Designing a minibinder against a Citrobacter PerC family regulator

The target was a PerC family transcriptional regulator from Citrobacter, or possibly one domain of it. Its site combined a helical surface, where hydrophobic side chains lay among arginines, with a neighbouring strand bearing a tyrosine.

Target sequence: MSLLREIQEFITKNPGVASGAIAEVFASYPRMAVISTTGKLRQHGRVAFHRSGTVYRHFGSHDDLSAFLASAESAVTQPGYVGSGEPKVVRELVRKAQSLESKGLYQRAATIWLEAFRESWVCSEREEFLRCRARCLRRSKKVHMTEEGWFLAGNYVGPND

Starting binder, 63 residues: SEDYYEMEFSSYEEIEDFLIDFLSDRGILESYSEEKFDRKLDRLWKAQQKNGKVSVYDFIFNN

In silico complex, binder last:
């Protein structure tokens, strides 16, 4: 299955997902390749999108985009999202993810953050959960790379100035 | 409006992701070498750290 189709299927199952979050889900591919492929999906009309400030959010259809925008105006609705929307389930998933993070189990925590994203009906929660997942995946990579002395992004001045 | 003129990014990764999307939407991403992209990214990040905000549009089109 092509990267293009895999990304499109992920967006369809995860309305409102940001470009950076998509890049983190498909971390086996270069970040540039994932985000630019997502851009091709937009250009060809295969996904809808909404830009809010610095973030592009993606939707499998215009209906999904419309539901997202309506949900953003009302935090409590019955959206067509895939999860139960049950606050107790979301809260438990958050607790589990945070516990795994505190133990340094970042890959496992990232998986639970994705589950929390899928479960939530609240757009701001969904965005935050994907950011938490992305953070965990990065921390997992840093731990793996620390033994080899890899450059850390925080101190990166620039490639070739 | 002014969507691209007074932007504030929370992290280096956020500005990287946005810059890819910005250039991609305008059909110019593939004209950027990896070196040129990395240079622009670093300069945008530094500009925001200095000024608190950055105009991506001006930086790309008016530099």
């Amino acid at each position: 299955m092509s990267l293009l189709r895999e990304i499109q299927e992920f967006i369809t199952k995860n309305p409102g997902v940001a470009s950076g979050a998509i890049a983190e889900v498909f971390a086996s591919y270069p970040r540039m390749a994932v985000i630019s492929t997502t851009g091709k999906l937009r250009q060809h009309g295969r996904v809808a999108f909404h830009r809010s400030g610095t973030v592009y959010r993606h939707f499998g259809s215009h209906d999904d985009l419309s539901a997202f925008l309506a949900s953003a105006e009302s935090a409590v609705t019955q959206p067509g999202y895939v999860g139960s929307g049950e606050p107790k389930v979301v809260r438990e998933l958050v607790r589990k993810a945070q516990s795994l993070e505190s133990k340094g189990l970042y890959q496992r925590a990232a998986t639970i953050w994705l589950e929390a994203f899928r479960e939530s009906w609240v757009c701001s929660e969904r965005e935050e959960f994907l950011r938490c997942r992305a953070r965990c995946l990065r921390r997992s990579k840093k731990v793996h790379m620390t033994e080899e002395g890899w450059f850390l992004a925080g101190n990166y001045v620039g490639p070739n100035d | 409006s002014e969507d691209y003129y007074e932007m504030e990014f929370s992290s280096y990764e956020e500005i990287e992701d946005f810059l890819i999307d910005f250039l991609s939407d305008r059909g110019i991403l593939e004209s950027y070498s990896e070196e040129k992209f990395d240079r622009k990214l670093d300069r945008l990040w530094k500009a925001q750290q200095k000024n608190g905000k950055v105009s991506v549009y001006d930086f790309i089109f008016n530099n």

Every structure and outcome here was computed: a model's assessment of the predicted interface decided each comparison, and nothing was measured at the bench.

At the start, the binder's first helix made most of the contacts. Its D17 paired with target R31, and its D21 and D25 with target R42. Binder I20 lay against target M32 and I35, and binder F18 against target T54 and Y56. Each design was made from the best so far, the parent sequence, and compared with it.

The first design, E6G, E13V and W45Y, gave a predicted gain and became the parent. Binder E13 had sat near target E24, another negative charge, whereas valine only grazed target R31. Relief of that repulsion was a plausible cause, since positions 6 and 45 made no lasting contact, but the mutations were not tested separately.

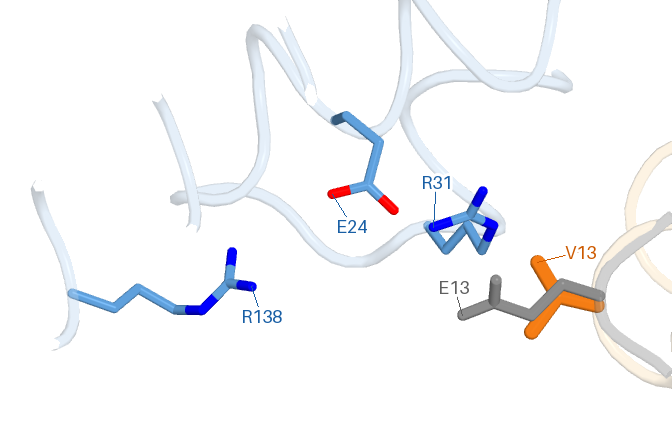
E13V near target E24, R31 and R138, with the old side chain gray, the new one orange and target residues blue. Here and below, any dashes link polar atoms that lie close in one sampled model; the text goes by what most predictions agree on, which may be fewer bonds.

Y12K, S24Q and F61K together made binding much less likely, by the model. Only S24 had held the target, hydrogen bonding to its Q43. The variant could not be placed reliably, so its new contacts were unknown.

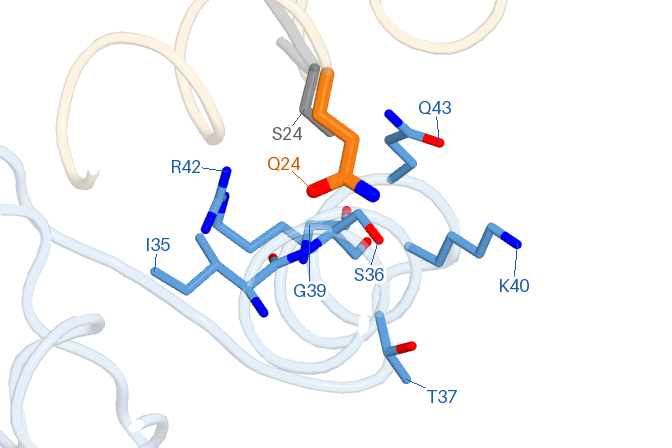
S24Q laid onto the parent's pose, near target I35, R42 and Q43.

D17N, D21E and F37V brought a large predicted loss, again with no dependable pose. Asparagine removed the charge that paired with target R31, glutamate lengthened a side chain fitted between target S19, R42 and Y56, and valine offered target M32 less surface. Any of these could have mattered.

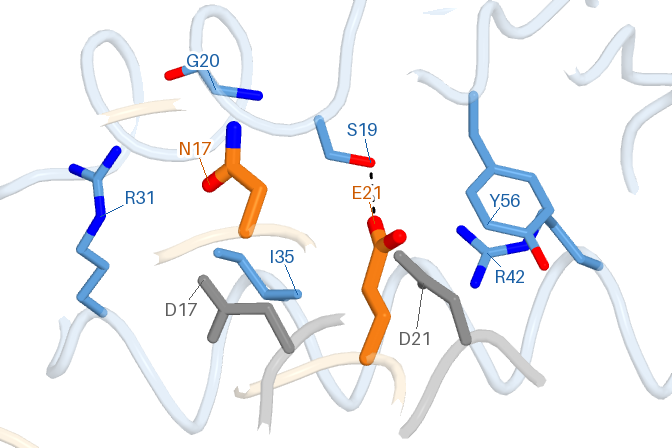
D21E and D17N among target S19, R31, R42 and Y56.

With Y12K, E16M and S24Q, predicted binding fell sharply. The binder docked differently, with its M16 against target G20. Its Q24 only brushed target I35 and R42, without serine's hydrogen bonds to Q43.

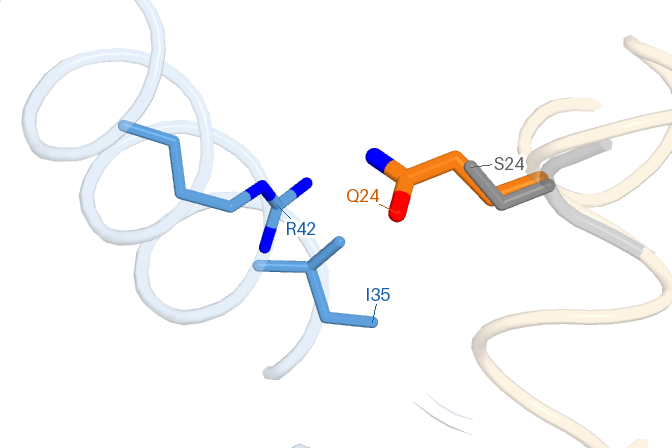
S24Q near target I35 and R42, with the old binder laid onto the new pose.

D3E, S10K and Y12K made the binder more likely to bind, by the model, and were carried forward. The contacts did not explain this: position 3 lost its salt bridge to target R51, and neither lysine engaged the target steadily. Evidently Y12K was tolerable, which cast suspicion on S24Q in the earlier losses.

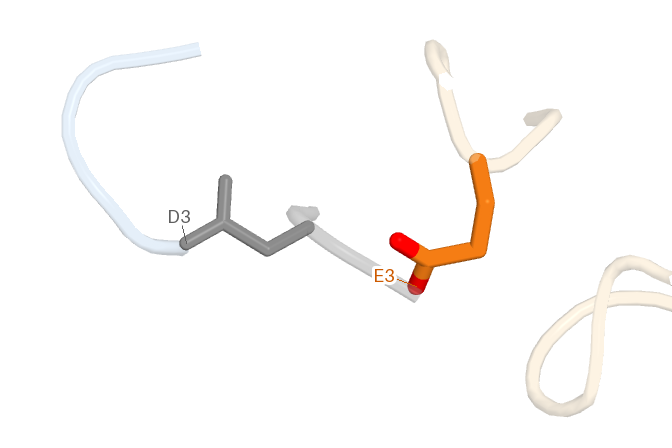
D3E, with the old binder laid onto the new pose and no target residue close enough to draw.

A large predicted loss followed D17Y and I20R. The aspartate had paired with target R31, and the isoleucine had nestled against target M32, I35 and S36. No trustworthy pose emerged, but removing an acid and putting a positive charge on a hydrophobic patch probably suited this arginine-rich surface poorly.

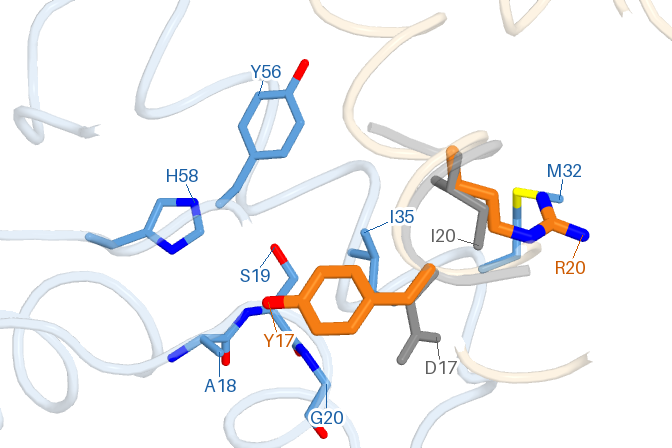
D17Y and I20R laid onto the parent's pose, near target S19, M32, I35 and Y56.

M7L, E14K and F18M also left the binder far less likely to bind, by the model. All three original residues had touched target T54, though E14 only lightly, and F18 had also met target Y56. With no settled pose, disruption of this patch remained an inference.

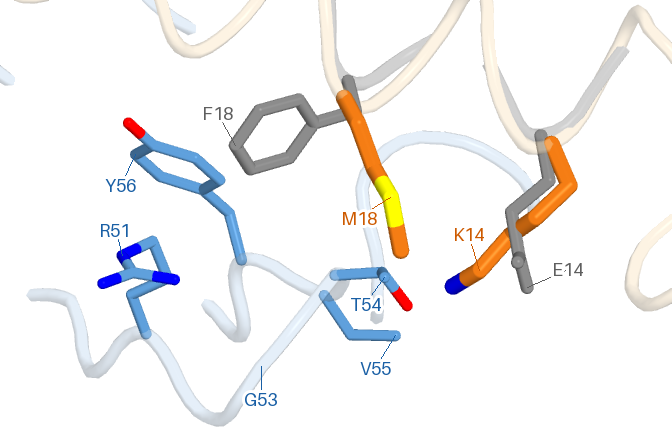
F18M and E14K laid onto the parent's pose, near target T54, V55 and Y56.

I20L with L29S produced a predicted gain and became the new parent. Binder L20 kept target M32 and I35 while trading S36 for S19, and the small S29 eased away from M32 and S36. The pose shifted: binder D17 left target R31 and F18 left target Y56, while binder S11 hydrogen bonded to target E128 and K12 rested on target R135, despite their like charges.

In this pose, binder D17 paired with target R131, and D38 and D42 of the binder's second helix with target R139. Binder S24 now bonded to target R42, and E3 reached target R51. The gain may have come from this broader seating.

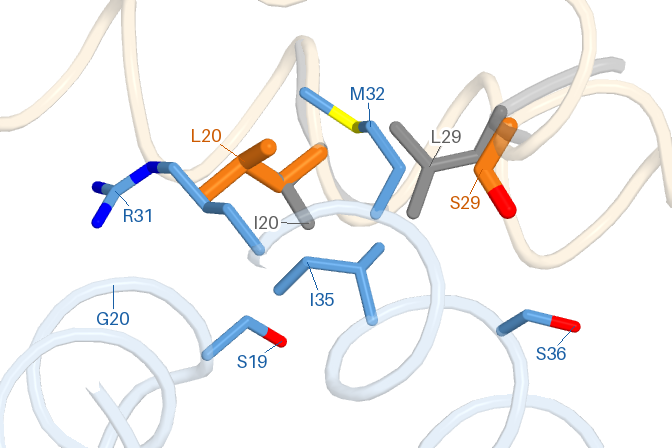
I20L and L29S near target S19, M32, I35 and S36, with the old binder laid onto the new pose.

For S24Q with D38L, the model predicted a large loss. Glutamine lay against target I35, S36 and G39 but lacked serine's bond to R42. Leucine could not replace the salt bridges from binder D38 to target R139 and K142, and the contacts with target E128 and R135 went too.

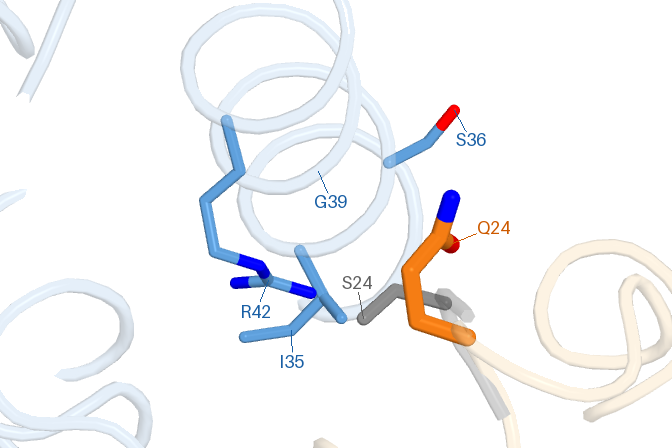
S24Q beside target I35, S36, G39 and R42.

S29L with D38L likewise cut predicted binding steeply. The restored L29 pressed on target S36, while L38 held nothing steadily. The binder shifted, its D17 returning to target R31 and its S11 and K12 releasing target E128 and R135.

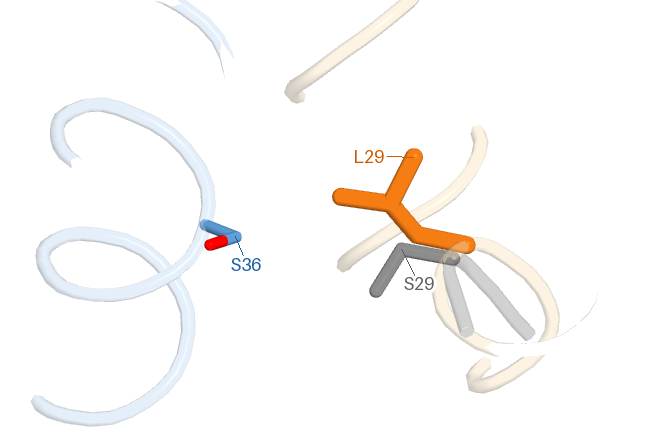
S29L beside target S36, with the old binder laid onto the new pose.

V13Y, D17V and Y45S came out as a large predicted loss. Binder V13 had fitted against target E128 and R131, and the bulkier tyrosine kept only R131 as the pose moved. V17 touched target G20 but could make neither aspartate's hydrogen bond to that backbone nor its salt bridge to R131. Position 45 gave up just a faint contact with target Q98.

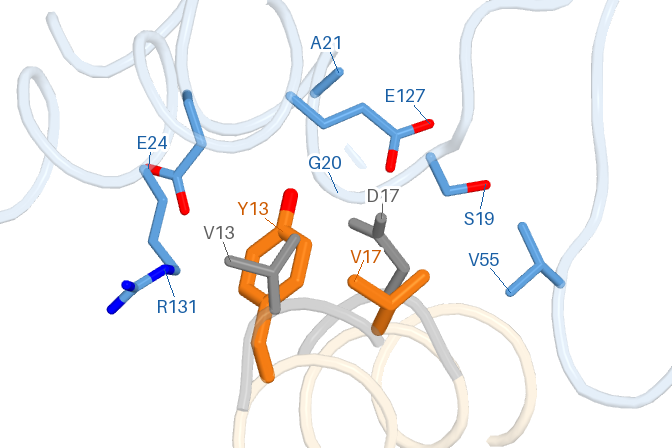
V13Y and D17V near target G20, V55 and R131.

By the model, E30Y, Y32F and E35M made binding much less likely. Binder E30 had hydrogen bonded to target S36, while Y32 and E35 had been peripheral. The new aromatic rings gathered on target W150, and the shifted binder lost contacts with target R51, T54 and E128. The new hydrophobic contacts apparently did not compensate.

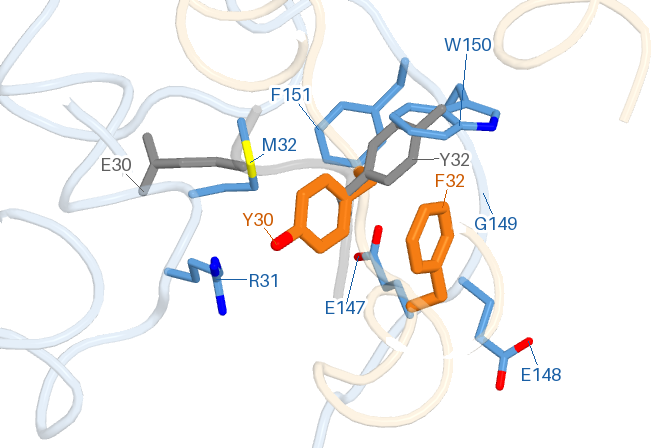
E30Y and Y32F near target M32, E148 and W150, with the old binder laid onto the new pose.

The combination of E14Q, F18V and D42W gave a large predicted loss. Glutamine lost the hydrogen bond from binder E14 to target T54, although V18 still touched that threonine. Tryptophan gave up the salt bridge to target R139 and found no replacement. The pose moved, perhaps because two separate anchors had weakened together.

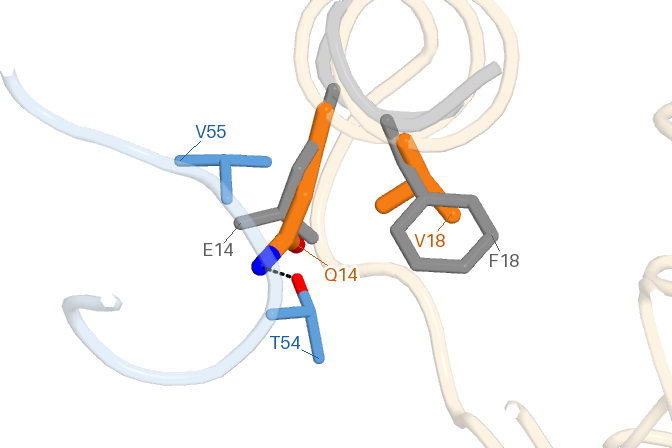
F18V and E14Q near target T54 and V55, with the old binder laid onto the new pose.

E8K with S29L made the binder less likely to bind, by the model. Position 8 had no steady contact either way, whereas L29 again leaned on target S36 and the binder slid off target E128 and R135. This suggested that a small residue at 29 helped the parent's seating, though a charge effect from K8 could not be excluded.

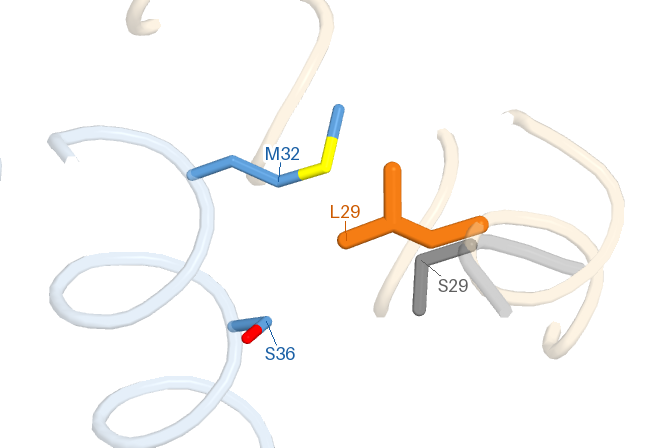
S29L near target M32 and S36, with the old binder laid onto the new pose.

Predicted binding dropped heavily with D38L and Q49E. Position 49 stayed clear of the target, while position 38 exchanged its salt bridges to target R139 and K142 for a glancing touch on R31, and the binder shifted. Every design containing D38L had lost heavily, which pointed to a need for the acid.

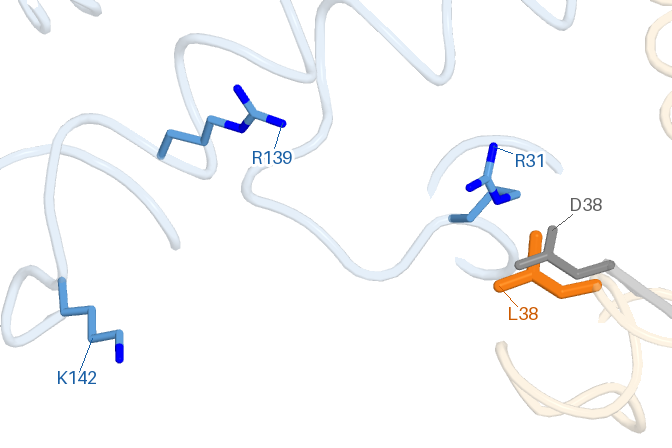
D38L with target R31, R139 and K142.

E2D with S24Q yielded a predicted loss. Position 2 made no lasting contact, but Q24 again lacked serine's hydrogen bond to target R42, and the salt bridge from binder D21 to R42 disappeared. The longer side chain probably disturbed the network around that arginine.

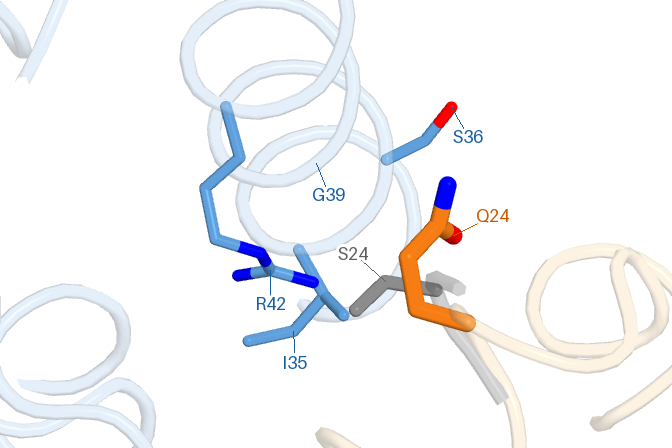
S24Q alongside target I35, S36, G39 and R42.

The best design overall was the one that added I20L and L29S, retaining D3E, E6G, S10K, Y12K, E13V and W45Y. It had a confidently modelled interface and a large predicted gain over the start.

Final binder: SEEYYGMEFKSKVEIEDFLLDFLSDRGISESYSEEKFDRKLDRLYKAQQKNGKVSVYDFIFNN

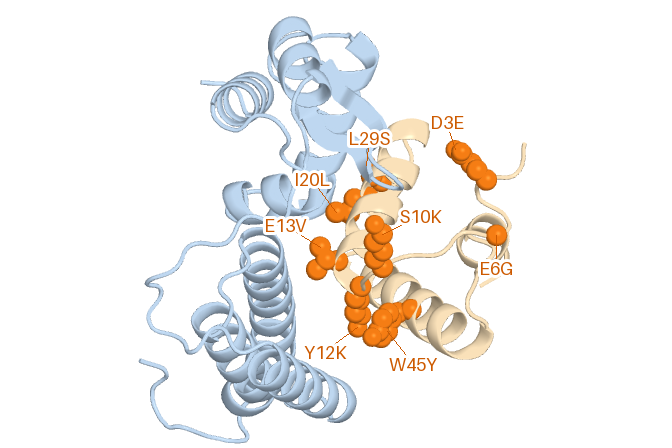
The final complex, target pale blue and binder pale orange, with side chains that differ from the start as orange spheres.

For this target, the predictions favored an acidic binder face around a compact hydrophobic centre, although mutations always came in groups and individual roles remained inferences. Binder E16 and D17 met target R131, D21 and D25 met target R42, and D38 and D42 met target R139. In the centre, binder L20 and F37 covered target M32, while E14 and F18 held target T54 and E30 bonded to target S36. Small residues were preferred at binder positions 13, 24 and 29: valine at the first and serine at the others.

The predictions argued against stripping the acids from binder positions 17, 38 or 42, putting arginine at 20, or adding bulk at 24 or 29. Above all, they favored a binder that reached the target's E128 to K142 helical surface while keeping its hold on M32, R42 and T54.